Designing a minibinder against a Faecalibacterium DUF3846 protein

How do you grip a surface built largely from loops, where leucine, methionine and aromatic rings lie among charged side chains and backbone polar groups? Covering the greasy parts is favorable, but any polar group stripped of water needs a new partner. That is the problem posed by our site on the DUF3846 domain-containing protein from Faecalibacterium.

The target: MERYVIVIPADEEQKARLVRCDDGDTCKLETLQELVGGCIETAESCLAANWAREDVDSIQLIVNEEGLLQELPFNERATDLYQYRYMSGIVGTAVLMAAREDELIGFAKPVCETICGEWDLALEEAGEECRCQTFSPD

The starting binder, a helical protein of 90 residues: GRAALEEAIEELRELFRSSGEDNERAFNEFARALRRHGIDPDVEELEEKFIELAVAKGKIPAELDPERQRAIYEQQKEHFVKMFRKAISR

Modelled complex:
């Protein structure tokens, strides 16, 4: 089964996107570090584990561990998904993943699409780009 | 006034102390306190107290000087005010 992670840029002009896991059910550490721009840490999301539609322990946000010290930009969309959003915000790019035992894992693609739809994360769609040739009639 | 703001801040401190990690419950009860006292969440006096709380809870690094701590809060302030206004209107 192909698994994906949800990448949420801090720049709201950029849509969220799905990145295919490149190490079995998970991403290589180097991939996560590149996505967030530094060493990673996890932050607990406010999503209940059952959003993963499989047995997982929790849903986590992967972020730059030094994001506040580096003065990375505030990420409103990721902060809305953060367990402690009422006391602190997420900064920089965030990556949403599940945690199962001692491992971070991606989601099935339909799960990603459901999460993005329910949380108003506009998702970059390769299929939409394929349909763009049928331009709006104006 | 100021007395109403200080009372609301004391209720917030009690809510976070008694709620532990139940941030959603604490948030909703604080929003009701703001409404009960007629306090707009975008007042300057609330900002100072919220920064003190965030530092005490380790959500803003305590080792940064106060100007940097305030900058971190200011970066996120609009989002927090929006959340509180939504909760107050419910």
């Amino acid at each position: 089964m192909e698994r994906y992670v949800i990448v949420i840029p801090a720049d709201e002009e950029q849509k969220a996107r799905l990145v295919r896991c490149d190490d079995g059910d998970t991403c290589k550490l180097e991939t996560l570090q590149e996505l967030v721009g530094g060493c990673i840490e996890t932050a607990e999301s406010c999503l209940a584990a059952n959003w993963a539609r499989e047995d997982v322990d929790s849903i986590q946000l992967i972020v730059n561990e030094e994001g506040l010290l580096q003065e990375l930009p505030f990420n409103e969309r990721a902060t809305d998904l953060y367990q402690y959003r009422y006391m602190s915000g997420i900064v920089g790019t965030a990556v949403l993943m599940a945690a199962r035992e001692d491992e971070l894992i991606g989601f099935a693609k339909p799960v990603c699409e459901t999460i993005c739809g329910e949380w108003d994360l506009a998702l970059e769609e390769a299929g939409e780009e394929c349909r763009c040739q049928t331009f709006s009639p104006d | 006034g100021r007395a109403a703001l200080e009372e609301a801040i004391e209720e917030l401190r009690e809510l976070f102390r008694s709620s532990g990690e139940d941030n959603e419950r604490a948030f909703n009860e604080f929003a009701r306190a703001l409404r009960r006292h007629g306090i707009d969440p975008d007042v300057e006096e609330l900002e100072e107290k919220f920064i003190e709380l965030a530092v005490a809870k380790g959500k803003i690094p305590a080792e940064l000087d106060p100007e940097r701590q305030r900058a971190i809060y200011e970066q996120q302030k609009e989002h927090f005010v929006k959340m509180f206004r939504k909760a107050i209107s419910r």

Every structure and binding effect here is predicted, and none is measured. Each mutant is made from the best design so far, called the reference, and its swaps are kept only if it does better.

1. How does E21→D/Q75→E compare with the reference in affinity? It is predicted to fall short. Binder E21, on helix 2, hydrogen-bonds to target Y84, while binder Q75, on helix 4, lies against target F74 and hydrogen-bonds to the backbone of target L72. The mutant cannot be placed reliably. Aspartate has less reach, and glutamate cannot donate a hydrogen bond as glutamine does, so either swap could be responsible.

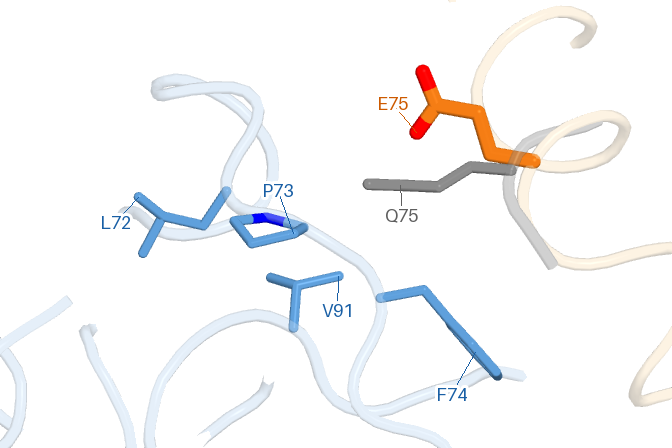
Q75→E is shown with the old side chain in gray, the new one in orange, and target L72, P73, F74 and V91 in blue. Here and below, any dashes link polar atoms that lie close in one sampled model; only those that persist from model to model count as bonds in the text.

2. Would K57→F/K59→Q compromise the binder's hold? Yes, a looser hold is predicted. In the reference, K57 on helix 3 rests against target M87, and K59 in the following loop meets target S88. Two positive charges disappear and a bulky ring arrives, but without a trustworthy model of the new complex we cannot say which change matters.

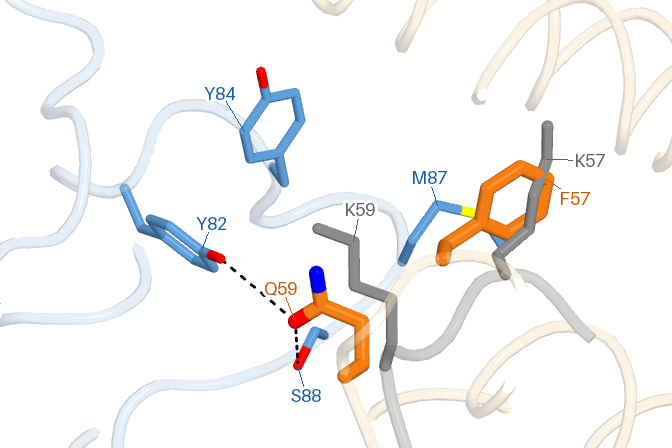
K57→F/K59→Q is shown beside target Y82, Y84, M87 and S88.

3. How is binding affected by A54→L/Q76→K? Very negatively, according to the prediction. Binder A54, on helix 3, only grazes target M87; binder Q76, on helix 4, contacts target F74 and hydrogen-bonds to the backbone of target G89. No dependable arrangement emerges for the mutant. Leucine may crowd a small space, or lysine may bury a charge where a neutral amide fits.

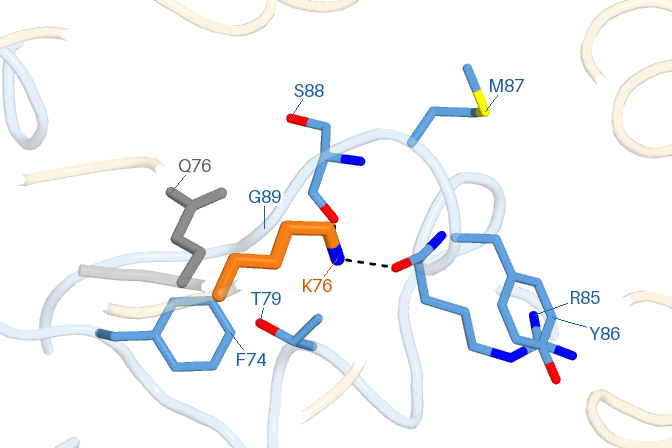
Q76→K is shown among target residues including F74, M87, S88 and G89.

4. Does F27→L strengthen binding? No, predicted binding stays about the same. The ring on binder helix 2 leans on target Y86, whereas leucine finds no lasting contact. Meanwhile binder F16 reaches target Y86, binder E24 forms a salt bridge with target R85, and binder N23 shifts from target Y84 to Q83. These neighbors may make up for the missing ring.

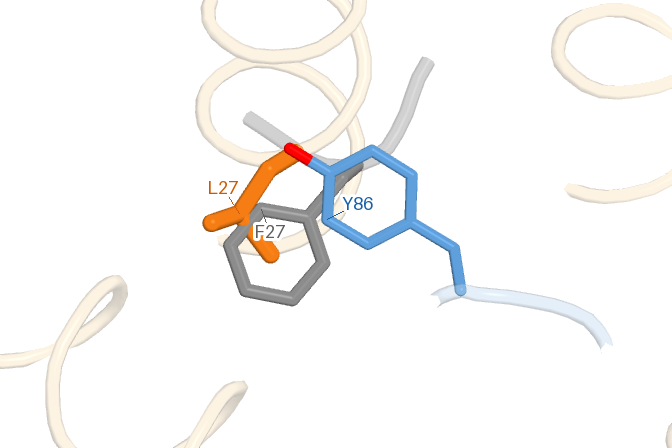
F27→L is shown next to target Y86.

5. Where does H79→A stand against the reference? Its computed affinity falls far short. From helix 4, the binder's histidine presses against target F74 and E76 and hydrogen-bonds to that glutamate. The mutant's placement is uncertain, but a methyl group offers neither the surface nor the polar atoms of the ring. Since this swap comes alone, we can infer that the position matters a great deal.

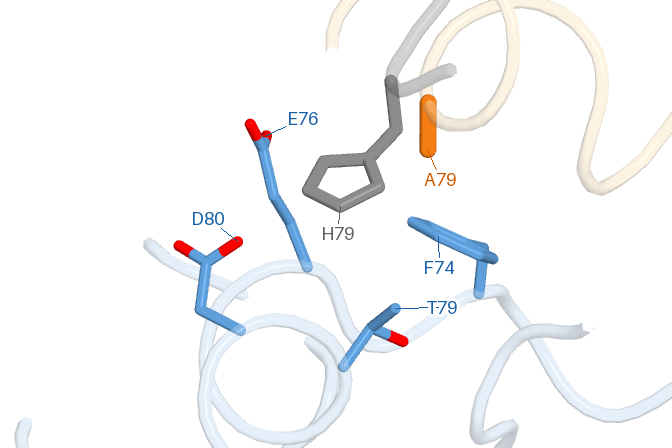
H79→A is shown with target F74, E76, T79 and D80.

6. Is L64→I likely to loosen the hold? Unlikely; the modelled hold hardly changes. Binder L64 sits in a loop against target L69, which isoleucine, branching closer to the backbone, only brushes. A salt bridge also appears between binder E24 and target R85. Either the loop contact contributes little or the bridge offsets its weakening.

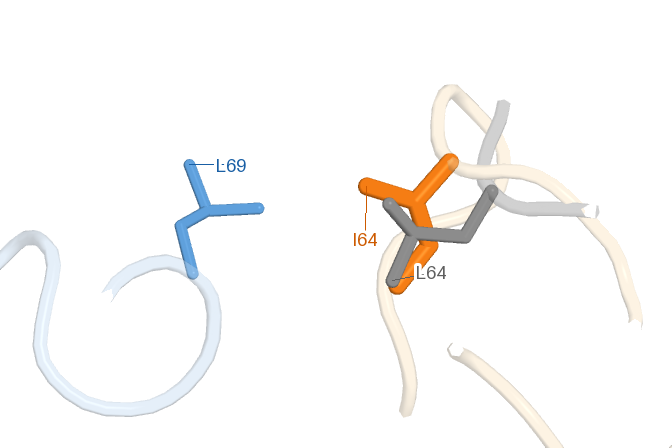
L64→I is shown beside target L69.

7. What does F80→E do to binding? The predicted effect is negative. Binder F80, on helix 4, covers target M87 and S88, and with glutamate there the complex has no convincing geometry. A carboxylate is costly to pull out of water, and a methionine side chain offers it little in return, which may explain the loss.

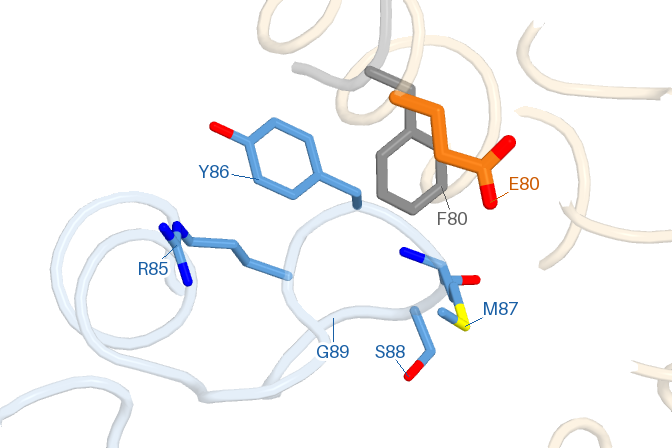
F80→E is shown along the target loop from R85 to G89.

8. Does K82→I make binding stronger? No, it is predicted to get weaker. Binder K82, on helix 4, forms a salt bridge with target E76. We have no reliable view of the mutant's contacts, but isoleucine is uncharged and cannot make that bridge, so its loss is the natural suspect.

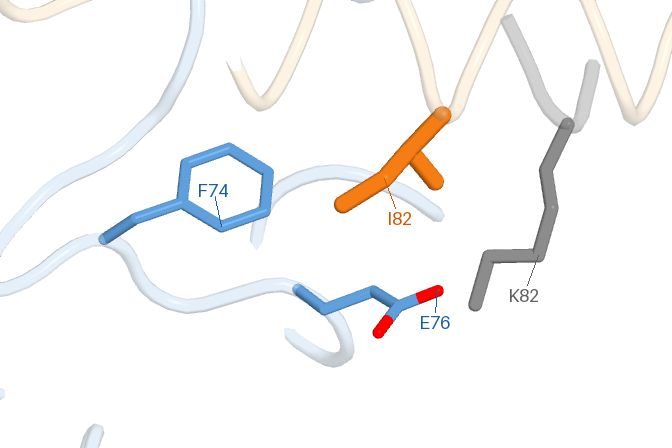
K82→I is shown near target F74 and E76.

9. How does the affinity of E21→M/F27→W compare with that of the reference? It comes out lower in the prediction. Methionine gives up the carboxylate that hydrogen-bonds to target Y84, and tryptophan enlarges the ring that meets target Y86. Lost bonding and crowding are both plausible, and with no settled structure for this double mutant we cannot separate them.

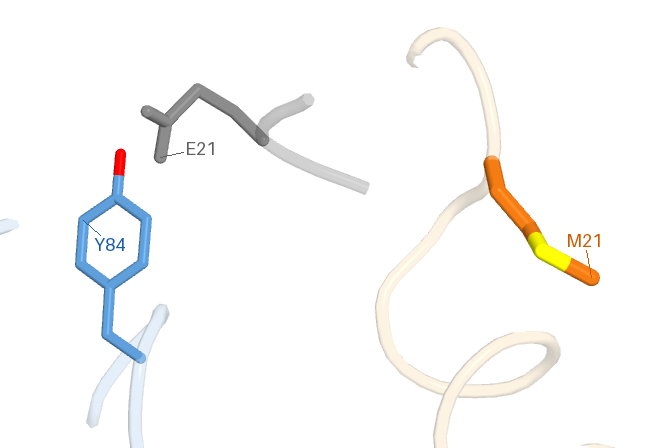
E21→M is shown near target Y84, with the mutant laid onto the earlier design's pose.

10. Would N23→Q compromise the hold on the target? On the contrary, the predicted hold tightens greatly, and this mutant becomes the reference. Asparagine on binder helix 2 touches target Y84; glutamine, one methylene longer, keeps that contact and also reaches target M87. Binder L15, on helix 1, now meets target Y86 as well. The extra reach probably lets the binder fit more closely around this loop while keeping a polar tip.

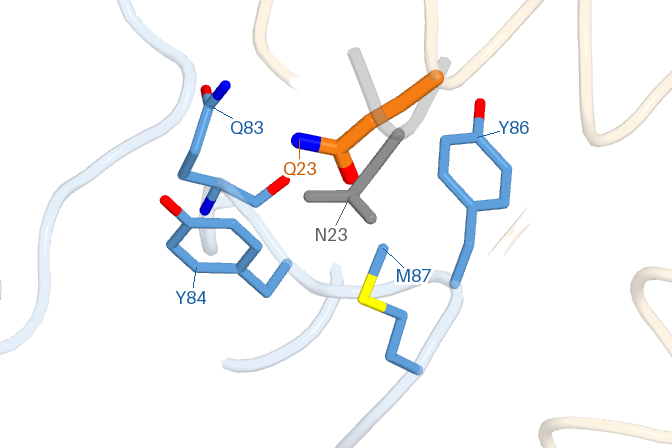
N23→Q is shown with target Q83, Y84, Y86 and M87.

11. How is binding affected by F80→Y? In the prediction it isn't, really. Phenylalanine contacts target M87 and S88; tyrosine stays against that methionine and hydrogen-bonds to its backbone. However, the serine contact goes, and binder L15 leaves target Y86. Gains and losses may cancel, and a new hydrogen bond often merely replaces one made to water.

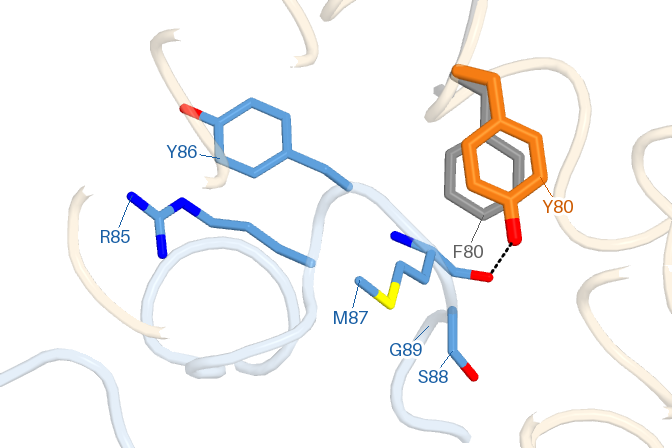
F80→Y is shown beside target R85, Y86, M87, S88 and G89.

12. Does F27→P/A54→I strengthen binding? No, predicted binding gets much weaker. The original residues lie against target Y86 and at the edge of target M87, respectively, and their replacements cannot be located with confidence. Leucine is tolerated at binder position 27, so losing the ring seems an insufficient explanation. Proline may disrupt helix 2, isoleucine may be too bulky on helix 3, or both.

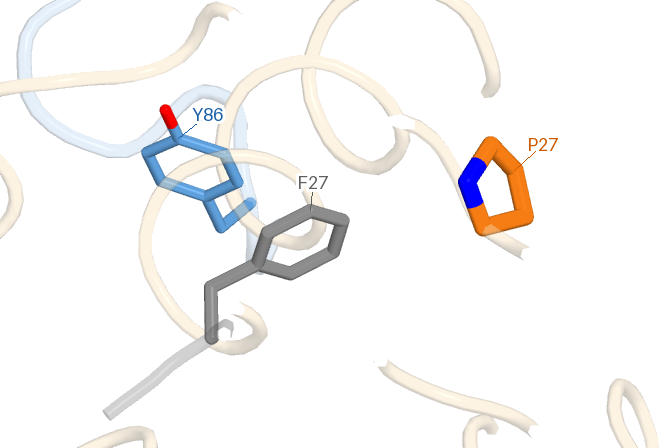
F27→P is shown near target Y86, with the mutant superimposed on the earlier design's pose.

13. How does H79→Y fare against the reference? It outperforms it in predicted affinity and takes its place. In the outgoing reference, the histidine lies against target F74 and T79. Tyrosine keeps those partners, adds target E76, and hydrogen-bonds to target D80, while binder Q76 picks up target S88. Recall what alanine does here: together, the results suggest that this spot rewards a broad ring with a polar end.

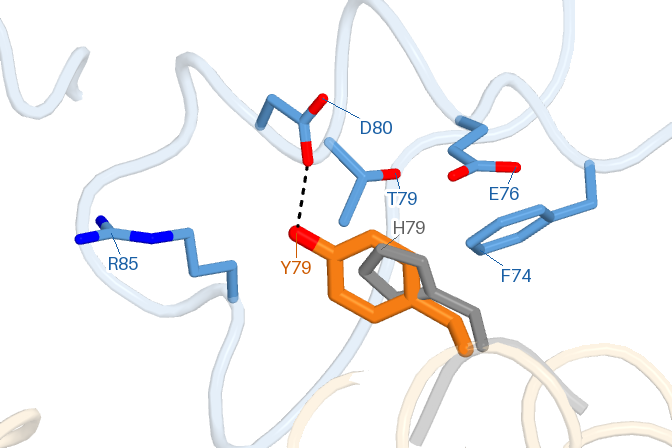
H79→Y is shown among target F74, E76, T79, D80 and R85.

14. Might S19→E/K59→F weaken the hold? Unlikely; it is predicted to tighten, and both loop swaps join the reference. Binder S19 has no consistent partner, and glutamate just skims target Y84. Binder F59 lies on target Y84, M87 and S88, as the lysine does by this stage, but gives up a hydrogen bond to target Y82. Elsewhere, binder L15 moves from target Y86 to M87, binder K57 leaves that methionine, and binder Y79 reaches target R85. A rigid ring may cover this patch better than a flexible lysine, though neither swap can be credited alone.

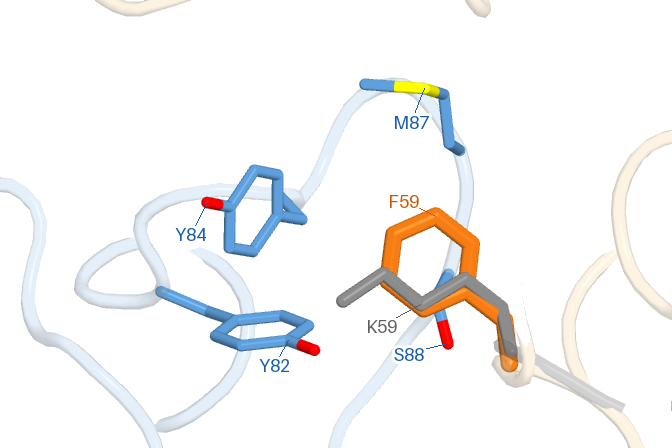
K59→F is shown with target Y82, Y84, M87 and S88.

15. What happens to binding with E24→D/F59→Y? Very little, the prediction says. Binder E24, on helix 2, rests on target Y86; aspartate instead hydrogen-bonds to it and forms a salt bridge with target R85. Binder Y59 keeps the phenylalanine's partners. Other contacts reshuffle: binder Q23, for example, gains a hydrogen bond to target Q83 but loses target M87. The new polar contacts may only repay what is given up.

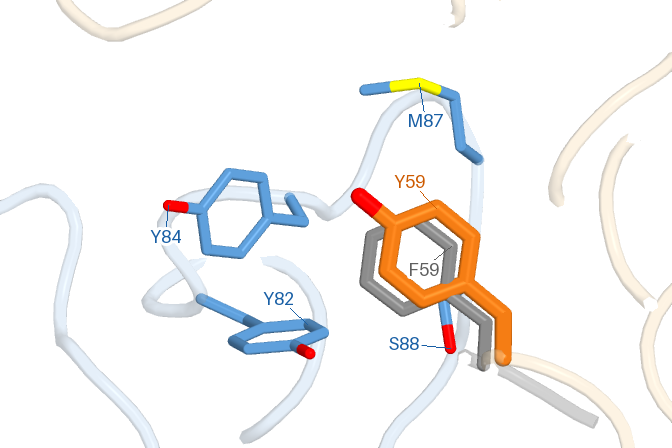
F59→Y is shown against target Y82, Y84, M87 and S88.

16. Does E24→R strengthen binding? No, computed binding stays about level. Where glutamate leans on target Y86, arginine hydrogen-bonds to it, but also brings a positive charge close to target R85. Binder R68 loses its packing against target E71. That even a charge reversal passes suggests that charge counts for little at binder position 24, perhaps because water screens it.

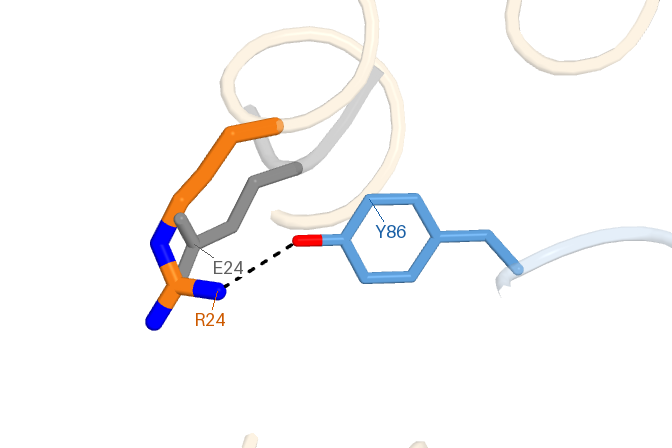
E24→R is shown next to target Y86.

17. How does F80→R compare with the reference? It matches it closely in predicted affinity. Phenylalanine sits on target M87, while arginine makes only glancing contact with target Y86, M87 and S88. A ring therefore seems dispensable here. Arginine's long chain may carry its charge toward water more easily than glutamate's does, although glutamate is tried in an earlier reference, so the comparison is imperfect.

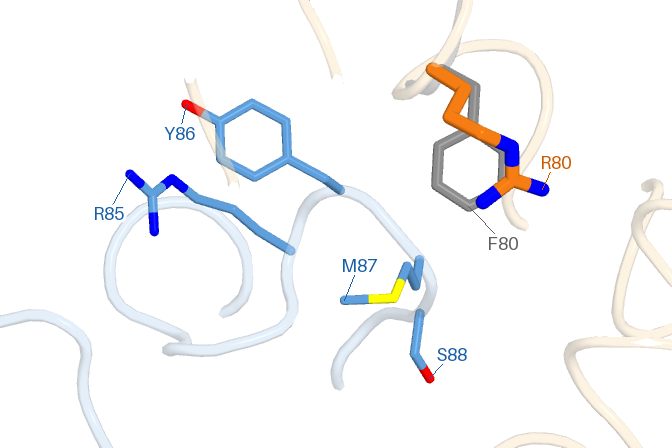
F80→R is shown with target R85, Y86, M87 and S88.

18. Would L15→I/E19→W compromise the hold? Yes, and the predicted loss is large. Binder L15 contacts target M87, but isoleucine keeps no regular contact. Tryptophan, replacing a glutamate that grazes target Y84, settles on that methionine instead. Binder F50 loses target M87 and binder Y79 loses target R85, although binder Q76 gains target G89. The big ring may displace better packing, or isoleucine may fit helix 1 poorly; the pair leaves this open.

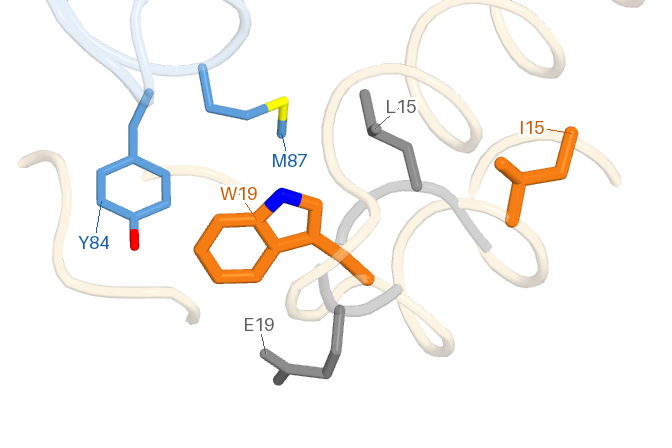
L15→I/E19→W is shown near target Y84 and M87, with the old binder laid onto the new pose.

19. How does binding respond to L64→M? Hardly at all, as modelled. Leucine in the binder's loop touches target L69, and the longer methionine extends to target L68 too. The added contact brings no evident benefit. With isoleucine also tolerated, this position seems indifferent to the exact shape of a medium-sized nonpolar side chain.

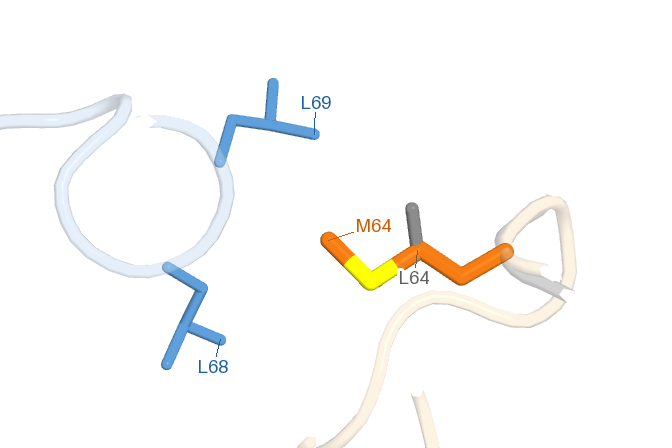
L64→M is shown beside target L68 and L69.

The best design overall is mutant 14, which carries S19→E/N23→Q/K59→F/H79→Y and is predicted to bind far better than the starting binder.

Its sequence: GRAALEEAIEELRELFRSEGEDQERAFNEFARALRRHGIDPDVEELEEKFIELAVAKGFIPAELDPERQRAIYEQQKEYFVKMFRKAISR

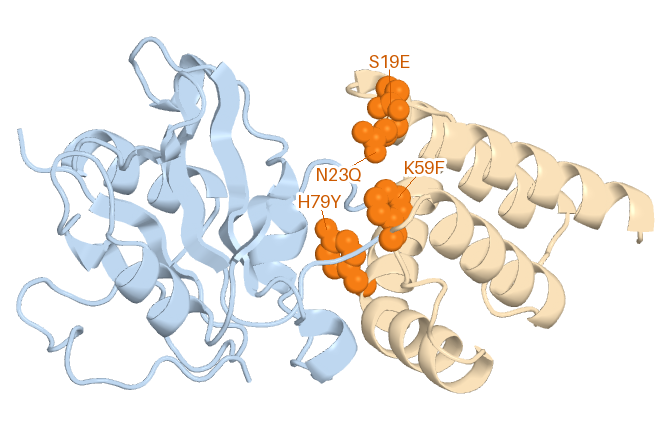
The whole final complex is shown with the target in pale blue, the binder in pale orange, and the side chains that differ from the start as orange spheres.

So what does this target want? Around its loop from Y84 to S88, the predictions favor a close, largely nonpolar fit, with binder L15, F16, F50, F59 and F80 gathered about target M87. The clearest gain comes from glutamine at binder position 23, which in the final model spans target Y84, Y86 and M87 and hydrogen-bonds to the backbone of target Q83. An aromatic ring at binder position 59 is also favored, at least alongside binder E19.

Along binder helix 4, the predictions favor tyrosine at 79, lying on target F74 and bonding to target D80, and lysine at 82, paired with target E76. They also support keeping binder Q75 and Q76, though that evidence comes from double swaps. Binder P61, L64, R68 and I72 cover the patch formed by target L68, L69 and E71; of these binder residues, only L64 is varied.

The predictions leave latitude at binder positions 24 and 64, and accept leucine at 27 and tyrosine or arginine at 80. They disfavor alanine at 79, glutamate at 80 and isoleucine at 82. Less certainly, because the swaps come in pairs, they warn against extra bulk at 54, proline or tryptophan at 27, and tryptophan at 19 together with isoleucine at 15.